Redesigning a nanobody against an ATP synthase delta/epsilon subunit domain

The target is an Actinomycetaceae protein containing the N-terminal domain of the ATP synthase F1 delta/epsilon subunit. Every structure here, and every gain, loss or neutral effect, is a computational estimate rather than a measurement.

Target sequence: MSKRLSIEVVNRTSTLWEGEADYVSIPALDGRLGVLPGRQPVLAVLNTGNVEVRGADPGGEVNISVSGGFASVDDDFVTVVVDEGTVI

Starting nanobody: QVQLVESGGGLVRTGGSLRLSCAASGSNIVILRTKWYRQAPGLQREWIATIYAIGFLFYASSVEGRFTGSRENEETVYLYLNNLEPEDTAVYYCEVRIRGYSENYWGQGTQVTVSS

Backbone model:
Amino acid sequence: MSKRLSIEVVNRTSTLWEGEADYVSIPALDGRLGVLPGRQPVLAVLNTGNVEVRGADPGGEVNISVSGGFASVDDDFVTVVVDEGTVI
Amino acid sequence: QVQLVESGGGLVRTGGSLRLSCAASGSNIVILRTKWYRQAPGLQREWIATIYAIGFLFYASSVEGRFTGSRENEETVYLYLNNLEPEDTAVYYCEVRIRGYSENYWGQGTQVTVSS
């Protein structure tokens, strides 16, 4: 069975998007961070840009514009905590 | 093999305090994220708090300032309920994501009753 990512994109007051996905690309300060299932744990500071989710359930291909925050990857659980964000 | 138990509920007077516990048991348990919900009779389940193992804590406006979450260890998370009101009467549930498991786990709930 292929493993999927479990993703939660949140700001201080709400969940902006959550779901499962095949891949997520994250705009980290030191360059875009690509995440597939099985990635070693990482904590990254976000740049301004888009979180790009592929193979998403729901949505298929989902983009979230973000400005500031953090992303965490642990055991295919991806948490993106943003200062501001909008699902495009 | 994973078992999740909420505890710490009970009967308390208005203005009182309780400490709820969300504890997971099994081999090599590490809770990555805990969500707390409550459900009063006849109402929909209401999200009230989220505690991430990475140190972020979020609260619904209805409880912010009165309820405090804390991660005791890898297997146990607390929710401190302060300045309780009769409107806080509900069954309280935790939902957890555990490292190594793709599913979320729920407990059976713990009853909180606030009397005037």
């Amino acid at each position: 069975m292929s493993k999927r990512l479990s993703i939660e994109v949140v700001n201080r007051t709400s969940t902006l998007w959550e779901g499962e996905a095949d891949y997520v690309s994250i705009p980290a300060l030191d360059g875009r961070l690509g995440v597939l299932p099985g990635r070693q744990p990482v904590l990254a500071v976000l740049n301004t840009g888009n979180v790009e989710v592929r193979g998403a359930d729901p949505g298929g291909e989902v983009n979230i514009s973000v400005s500031g925050g953090f992303a965490s990857v642990d055991d295919d659980f991806v948490t993106v905590v943003v200062d501001e964000g909008t699902v495009i | 093999q994973v078992q999740l138990v909420e505890s710490g509920g009970g009967l308390v007077r208005t203005g009182g305090s309780l400490r709820l516990s969300c504890a997971a048991s099994g081999s090599n348990i590490v809770i990555l994220r805990t969500k707390w919900y409550r459900q009063a009779p006849g109402l929909q389940r209401e999200w009230i708090a989220t505690i991430y193992a990475i140190g972020f804590l979020f609260y619904a406006s209805s409880v912010e300032g009165r309820f405090t979450g804390s991660r005791e260890n890898e297997e146990t998370v607390y929710l401190y309920l302060n300045n309780l009101e009769p409107e806080d009467t509900a069954v309280y549930y935790c939902e957890v994501r555990i490292r190594g498991y793709s599913e979320n786990y729920w407990g059976q709930g713990t009853q909180v009753t606030v009397s005037s």

Residues are numbered sequentially along each chain, not by an antibody scheme. The nanobody sits against the target's strands and adjoining loops. In CDR1, L32 and R33 lean on target F77, while R33 and K35 form salt bridges with target E8 and E18, respectively. In CDR2, Y52 hydrogen-bonds to target E8 and, with I54, F56 and F58, covers a surface that includes target V10, F70, F77 and V81. Framework E64 pairs with target R12, and CDR3 reaches target S6, D74, D75 and F77.

Step 1. F58R replaces a CDR2 ring that rests against target V10 and R12. Predicted binding is far stronger, and this becomes the working design. The arginine keeps those contacts, adds target S14, and hydrogen-bonds to target T15 and the backbone of N11 and S14. Nearby, binder F56 trades target F70 for V10 and N11, and binder I54 picks up F70. This largely polar site may accommodate a flexible side chain more easily than a rigid ring.

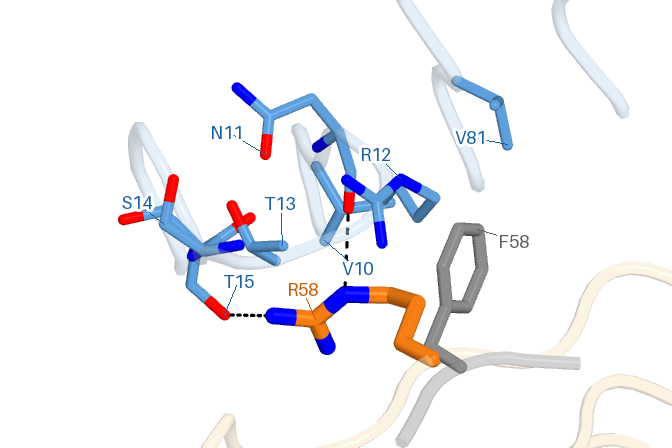
F58R beside target V10, N11, R12, S14 and T15, with the old side chain gray, the new one orange and target residues blue. In every panel, a dashed line is a polar contact in that particular model; only those that persist from model to model count as bonds in the text.

Step 2. I54N puts an amide in place of the CDR2 isoleucine lying against target F70, S72 and T79. The variant scores below the working design and is dropped. Asparagine still touches F70 and hydrogen-bonds to S72, but loses T79. The new bond probably does not repay the loss of nonpolar packing.

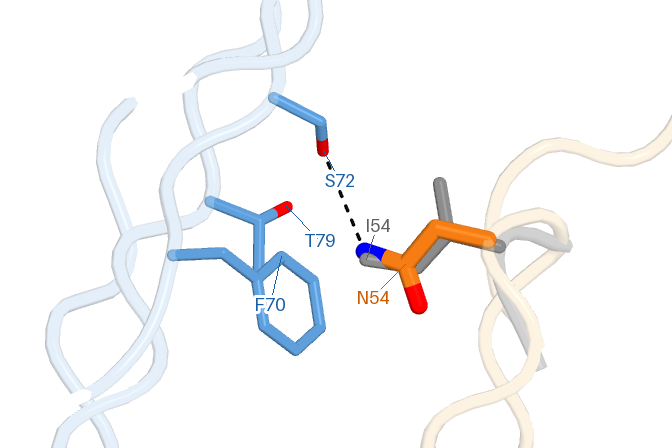
I54N with target F70, S72 and T79.

Step 3. Y52R changes the CDR2 tyrosine that hydrogen-bonds to target E8 and covers V10, F77 and T79. The result is a far poorer predicted binder, so tyrosine stays. Arginine forms a salt bridge with E8 but gives up the ring's packing, and binder R58 loses its bonds to the target backbone. A charge pair appears to be no substitute for covering this surface.

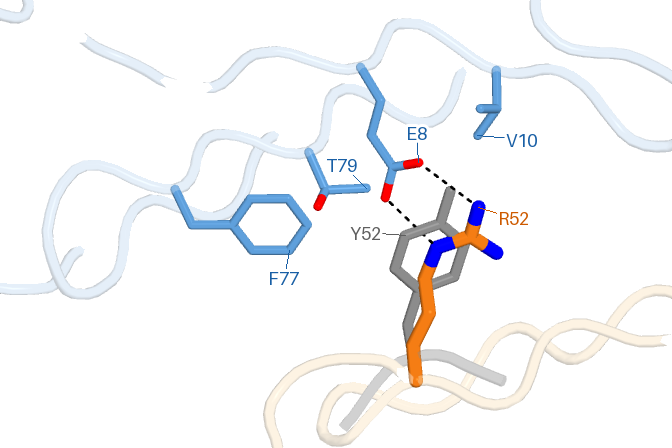
Y52R with target E8, V10, F77 and T79.

Step 4. Y52W enlarges the same ring, which spans target E8, V10, F77 and T79. Predicted binding is weaker, and the change is set aside. Tryptophan keeps all these partners, including the hydrogen bond, but binder R58 loses its contact with target V10 and its bond to the N11 backbone. The extra bulk may disturb neighbouring side chains.

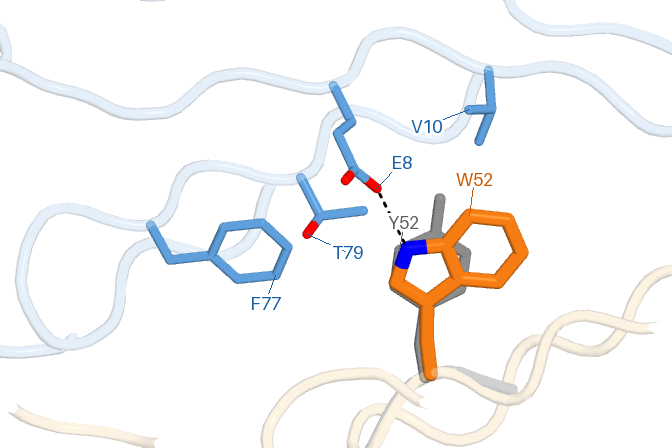
Y52W with target E8, V10, F77 and T79.

Step 5. R33H shortens the CDR1 residue that pairs with target E8 and lies along F77. It scores far below the working design and is not kept. Histidine retains F77 but not the salt bridge, and binder L32, Y52 and I54 each lose some packing. Being shorter and mostly uncharged, it probably cannot anchor this region as arginine does.

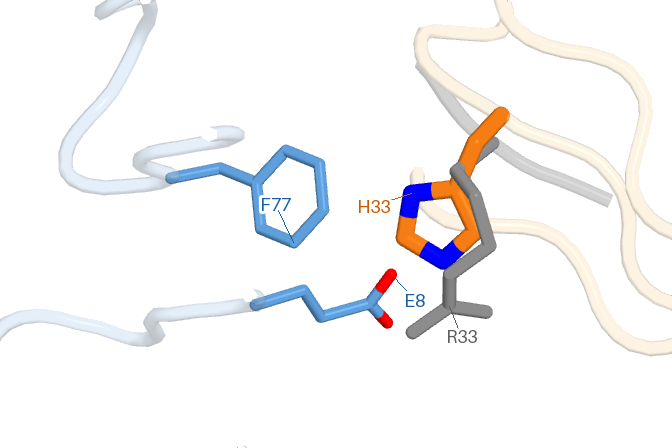
R33H with target E8 and F77.

Step 6. S102R lengthens a CDR3 residue that has no consistent contact with the target. Predicted binding is about the same, and serine stays. The arginine forms a salt bridge with target D76 and a hydrogen bond to the backbone of target R4. At the rim of the interface, these may only offset the cost of ordering a long side chain and displacing its water.

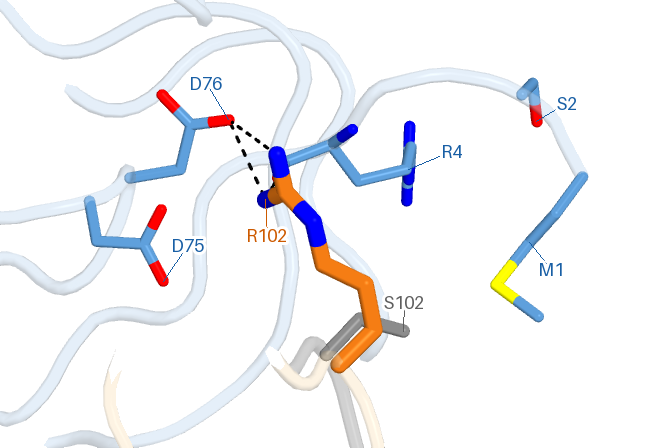
S102R with target R4, D75 and D76.

Step 7. R58L replaces the arginine that touches target V10, R12 and S14 and hydrogen-bonds to N11, S14 and T15. The variant scores about level with the working design, which keeps arginine. Leucine touches V10 and S14 without any of those bonds. This suggests that the gain in step 1 owes something to removing phenylalanine, and cannot simply be credited to hydrogen bonding.

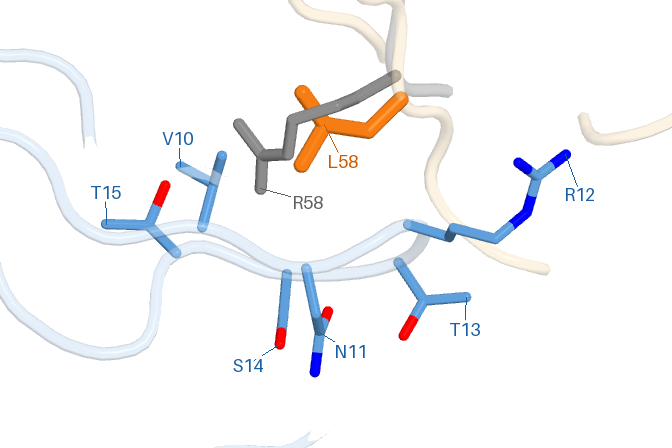
R58L with target V10, N11, R12, S14 and T15.

Step 8. L32F introduces a ring where the CDR1 leucine meets target D74 and F77. Predicted binding is much weaker, so leucine is retained. Phenylalanine keeps both partners and adds target D75, but binder Y52 and F56 lose target V10, and binder I54 loses target T79. The larger side chain may tilt CDR2 away from the strands.

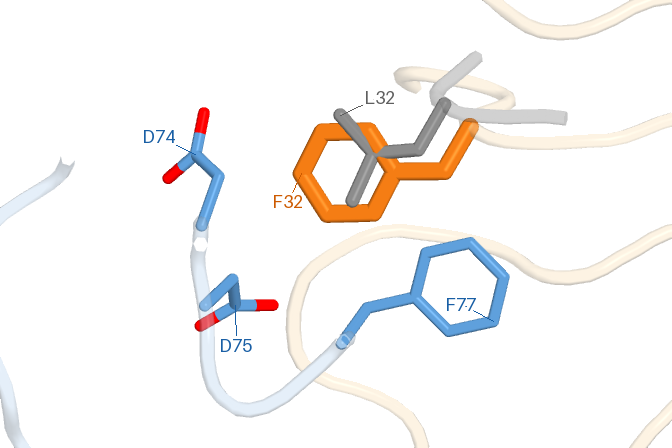
L32F with target D74, D75 and F77.

Step 9. G100S adds a small polar side chain to the CDR3 glycine whose backbone hydrogen-bonds to target D75. The variant is a comparable predicted binder and is not carried forward. The bond persists, presumably because it needs no particular side chain, although binder F56 slips off target V10.

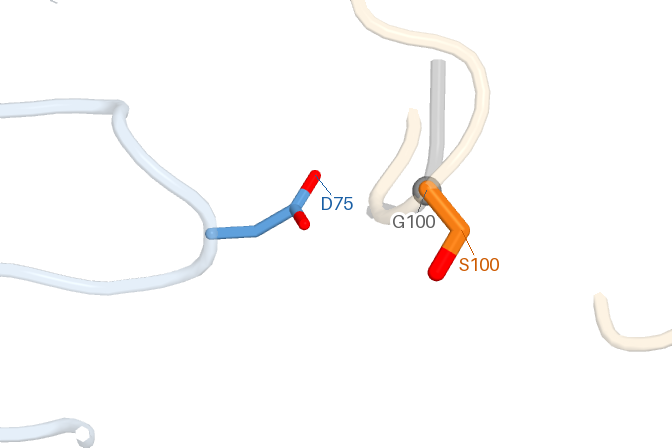
G100S with target D75.

Step 10. G100N places a larger amide on that glycine, again at the backbone link to target D75. Predicted binding is essentially unchanged, and glycine remains. Asparagine makes the same bond and finds no new partner, so its side chain seems to contribute little.

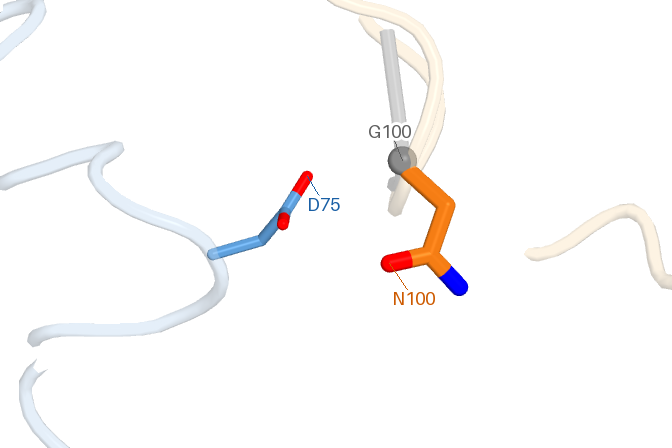
G100N with target D75.

Step 11. R33L swaps the arginine that engages target E8 and F77 for a nonpolar residue. This is a much poorer predicted binder and is discarded. Like histidine, leucine keeps F77 but loses E8, and the same packing disappears at binder L32, Y52 and I54. Together, the two variants suggest that the salt bridge also helps seat the surrounding residues.

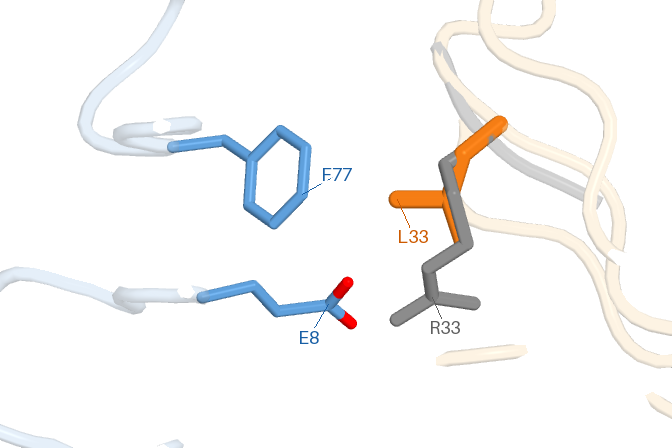
R33L with target E8 and F77.

Step 12. R58N shortens the arginine that lies against target V10, R12 and S14 and bonds to N11, S14 and T15. The variant scores above the working design and takes its place. Asparagine keeps the R12 contact and the bonds to the N11 and S14 backbone, while letting go of V10 and T15. Binder framework residue W47 now touches target T13. A compact amide plausibly makes the backbone bonds that leucine cannot, with less flexibility to lose than arginine.

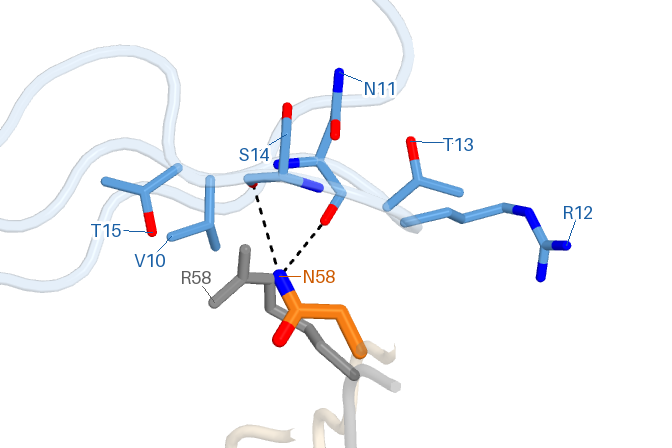
R58N with target V10, N11, R12, S14 and T15.

Step 13. Y101R puts a positive charge in place of a CDR3 tyrosine that only grazes target D75. Predicted binding hardly moves, and tyrosine stays. Arginine is just as marginal a contact and forms no salt bridge, probably because this position is poorly placed to reach the aspartate.

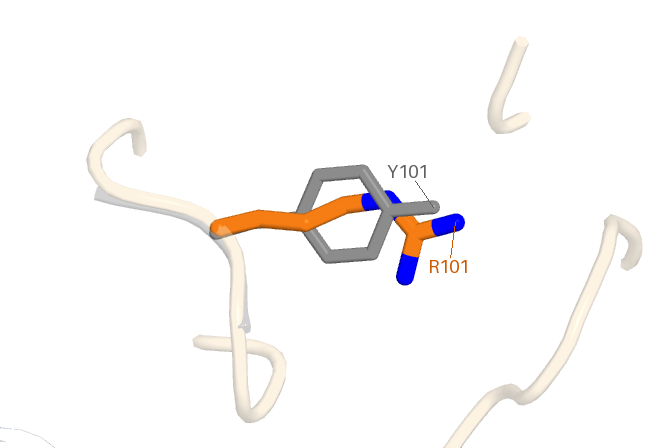
Y101R, with no target residue close enough to be drawn.

Step 14. Y101K brings a different positive side chain to the same tyrosine's glancing contact with target D75. It scores about even with the working design and is not adopted. Lysine also only brushes D75, which suggests that a nearby opposite charge does little without a direct pairing.

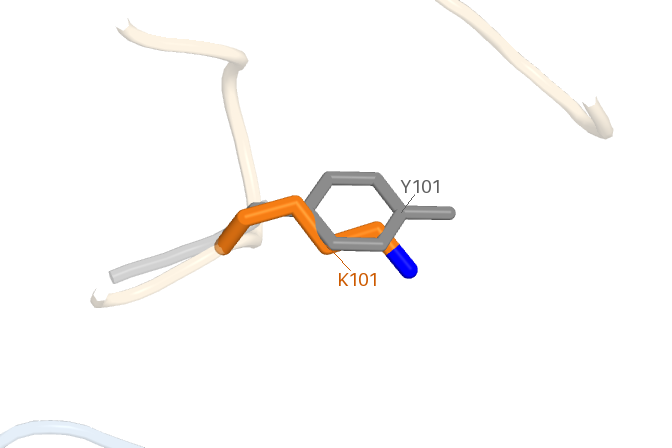
Y101K, with no target residue near enough to show.

Step 15. Y52N substitutes a small amide for the tyrosine that bonds to target E8 and covers V10, F77 and T79. Predicted binding is far weaker, and the change is rejected. Asparagine retains only T79. Binder A53 and I54 gain contacts, but binder F56 loses target V10 and N11. With arginine and tryptophan also faring worse, the site seems to favor tyrosine's combination of size, ring and hydroxyl.

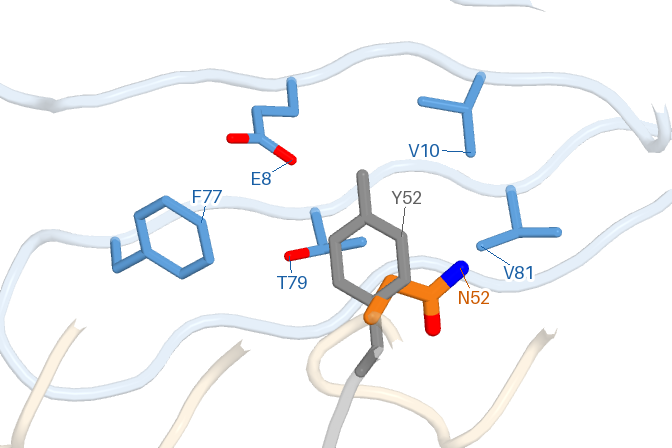
Y52N with target E8, V10, F77, T79 and V81.

Step 16. F56I exchanges the CDR2 ring resting on target V10, N11 and V81 for a branched side chain. The variant scores far below the working design, so phenylalanine stays. Isoleucine reaches only V81, and binder N58 loses its bond to the target S14 backbone while gaining one to that of R12. Nonpolar character alone appears insufficient without the ring's reach.

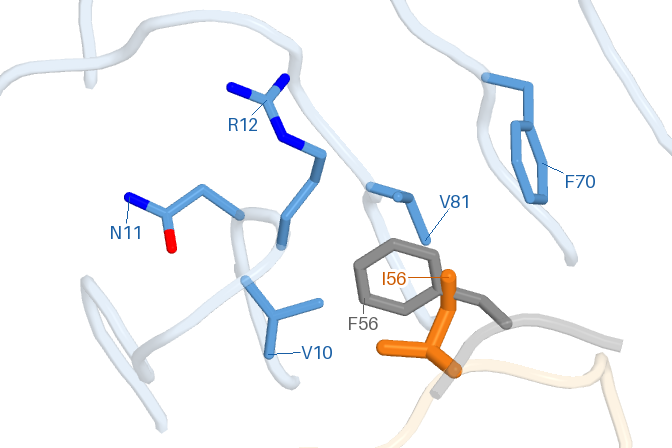
F56I with target V10, N11, R12, F70 and V81.

Step 17. G100A adds a methyl group to the glycine whose backbone bonds to target D75. It is about as good a predicted binder, and the working design stands. The bond survives, as with serine and asparagine, consistent with a position that acts through its main chain.

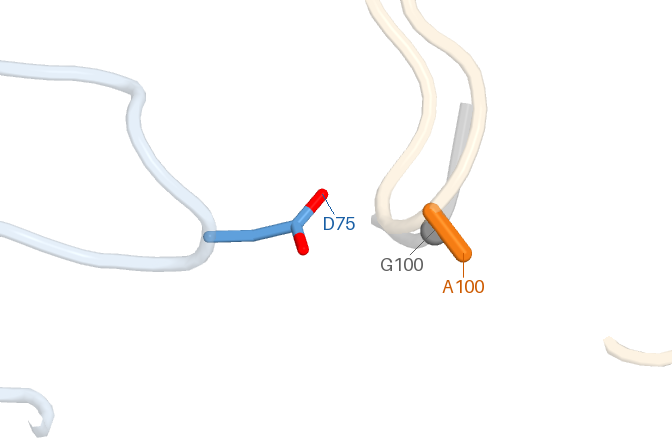
G100A with target D75.

The best design differs from the start only by F58N, reached through arginine in steps 1 and 12. Its predicted binding is far stronger than that of the starting nanobody, and its interface is modelled with confidence.

Final nanobody: QVQLVESGGGLVRTGGSLRLSCAASGSNIVILRTKWYRQAPGLQREWIATIYAIGFLNYASSVEGRFTGSRENEETVYLYLNNLEPEDTAVYYCEVRIRGYSENYWGQGTQVTVSS

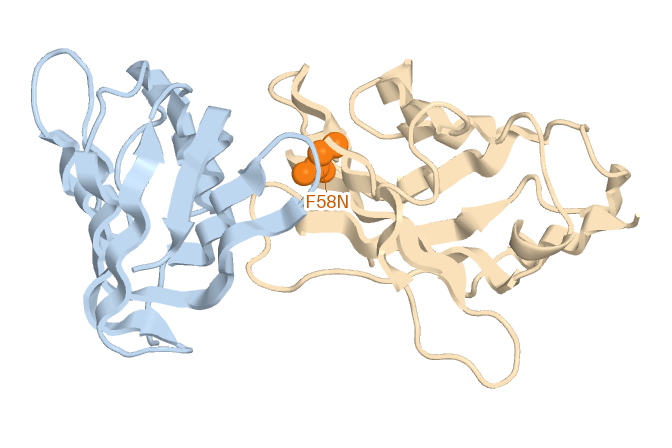
The final complex, with the target pale blue, the nanobody pale orange and the F58N side chain as orange spheres.

Against this target, the predictions favor a binder that engages target E8 while covering the surface around V10, F77, T79 and V81. On the nanobody, that means arginine at 33 for the salt bridge, tyrosine at 52 for both packing and a hydrogen bond, a nonpolar side chain at 54 and the reach of phenylalanine at 56. Position 58 does best with a compact amide that bonds to the backbone of target N11 and S14. The changes tried at binder positions 100 to 102 make little difference, even when they add a salt bridge. The predictions argue against phenylalanine at 32 or 58, a larger ring at 52, losing the ring at 52 or 56, and giving up the charge at 33.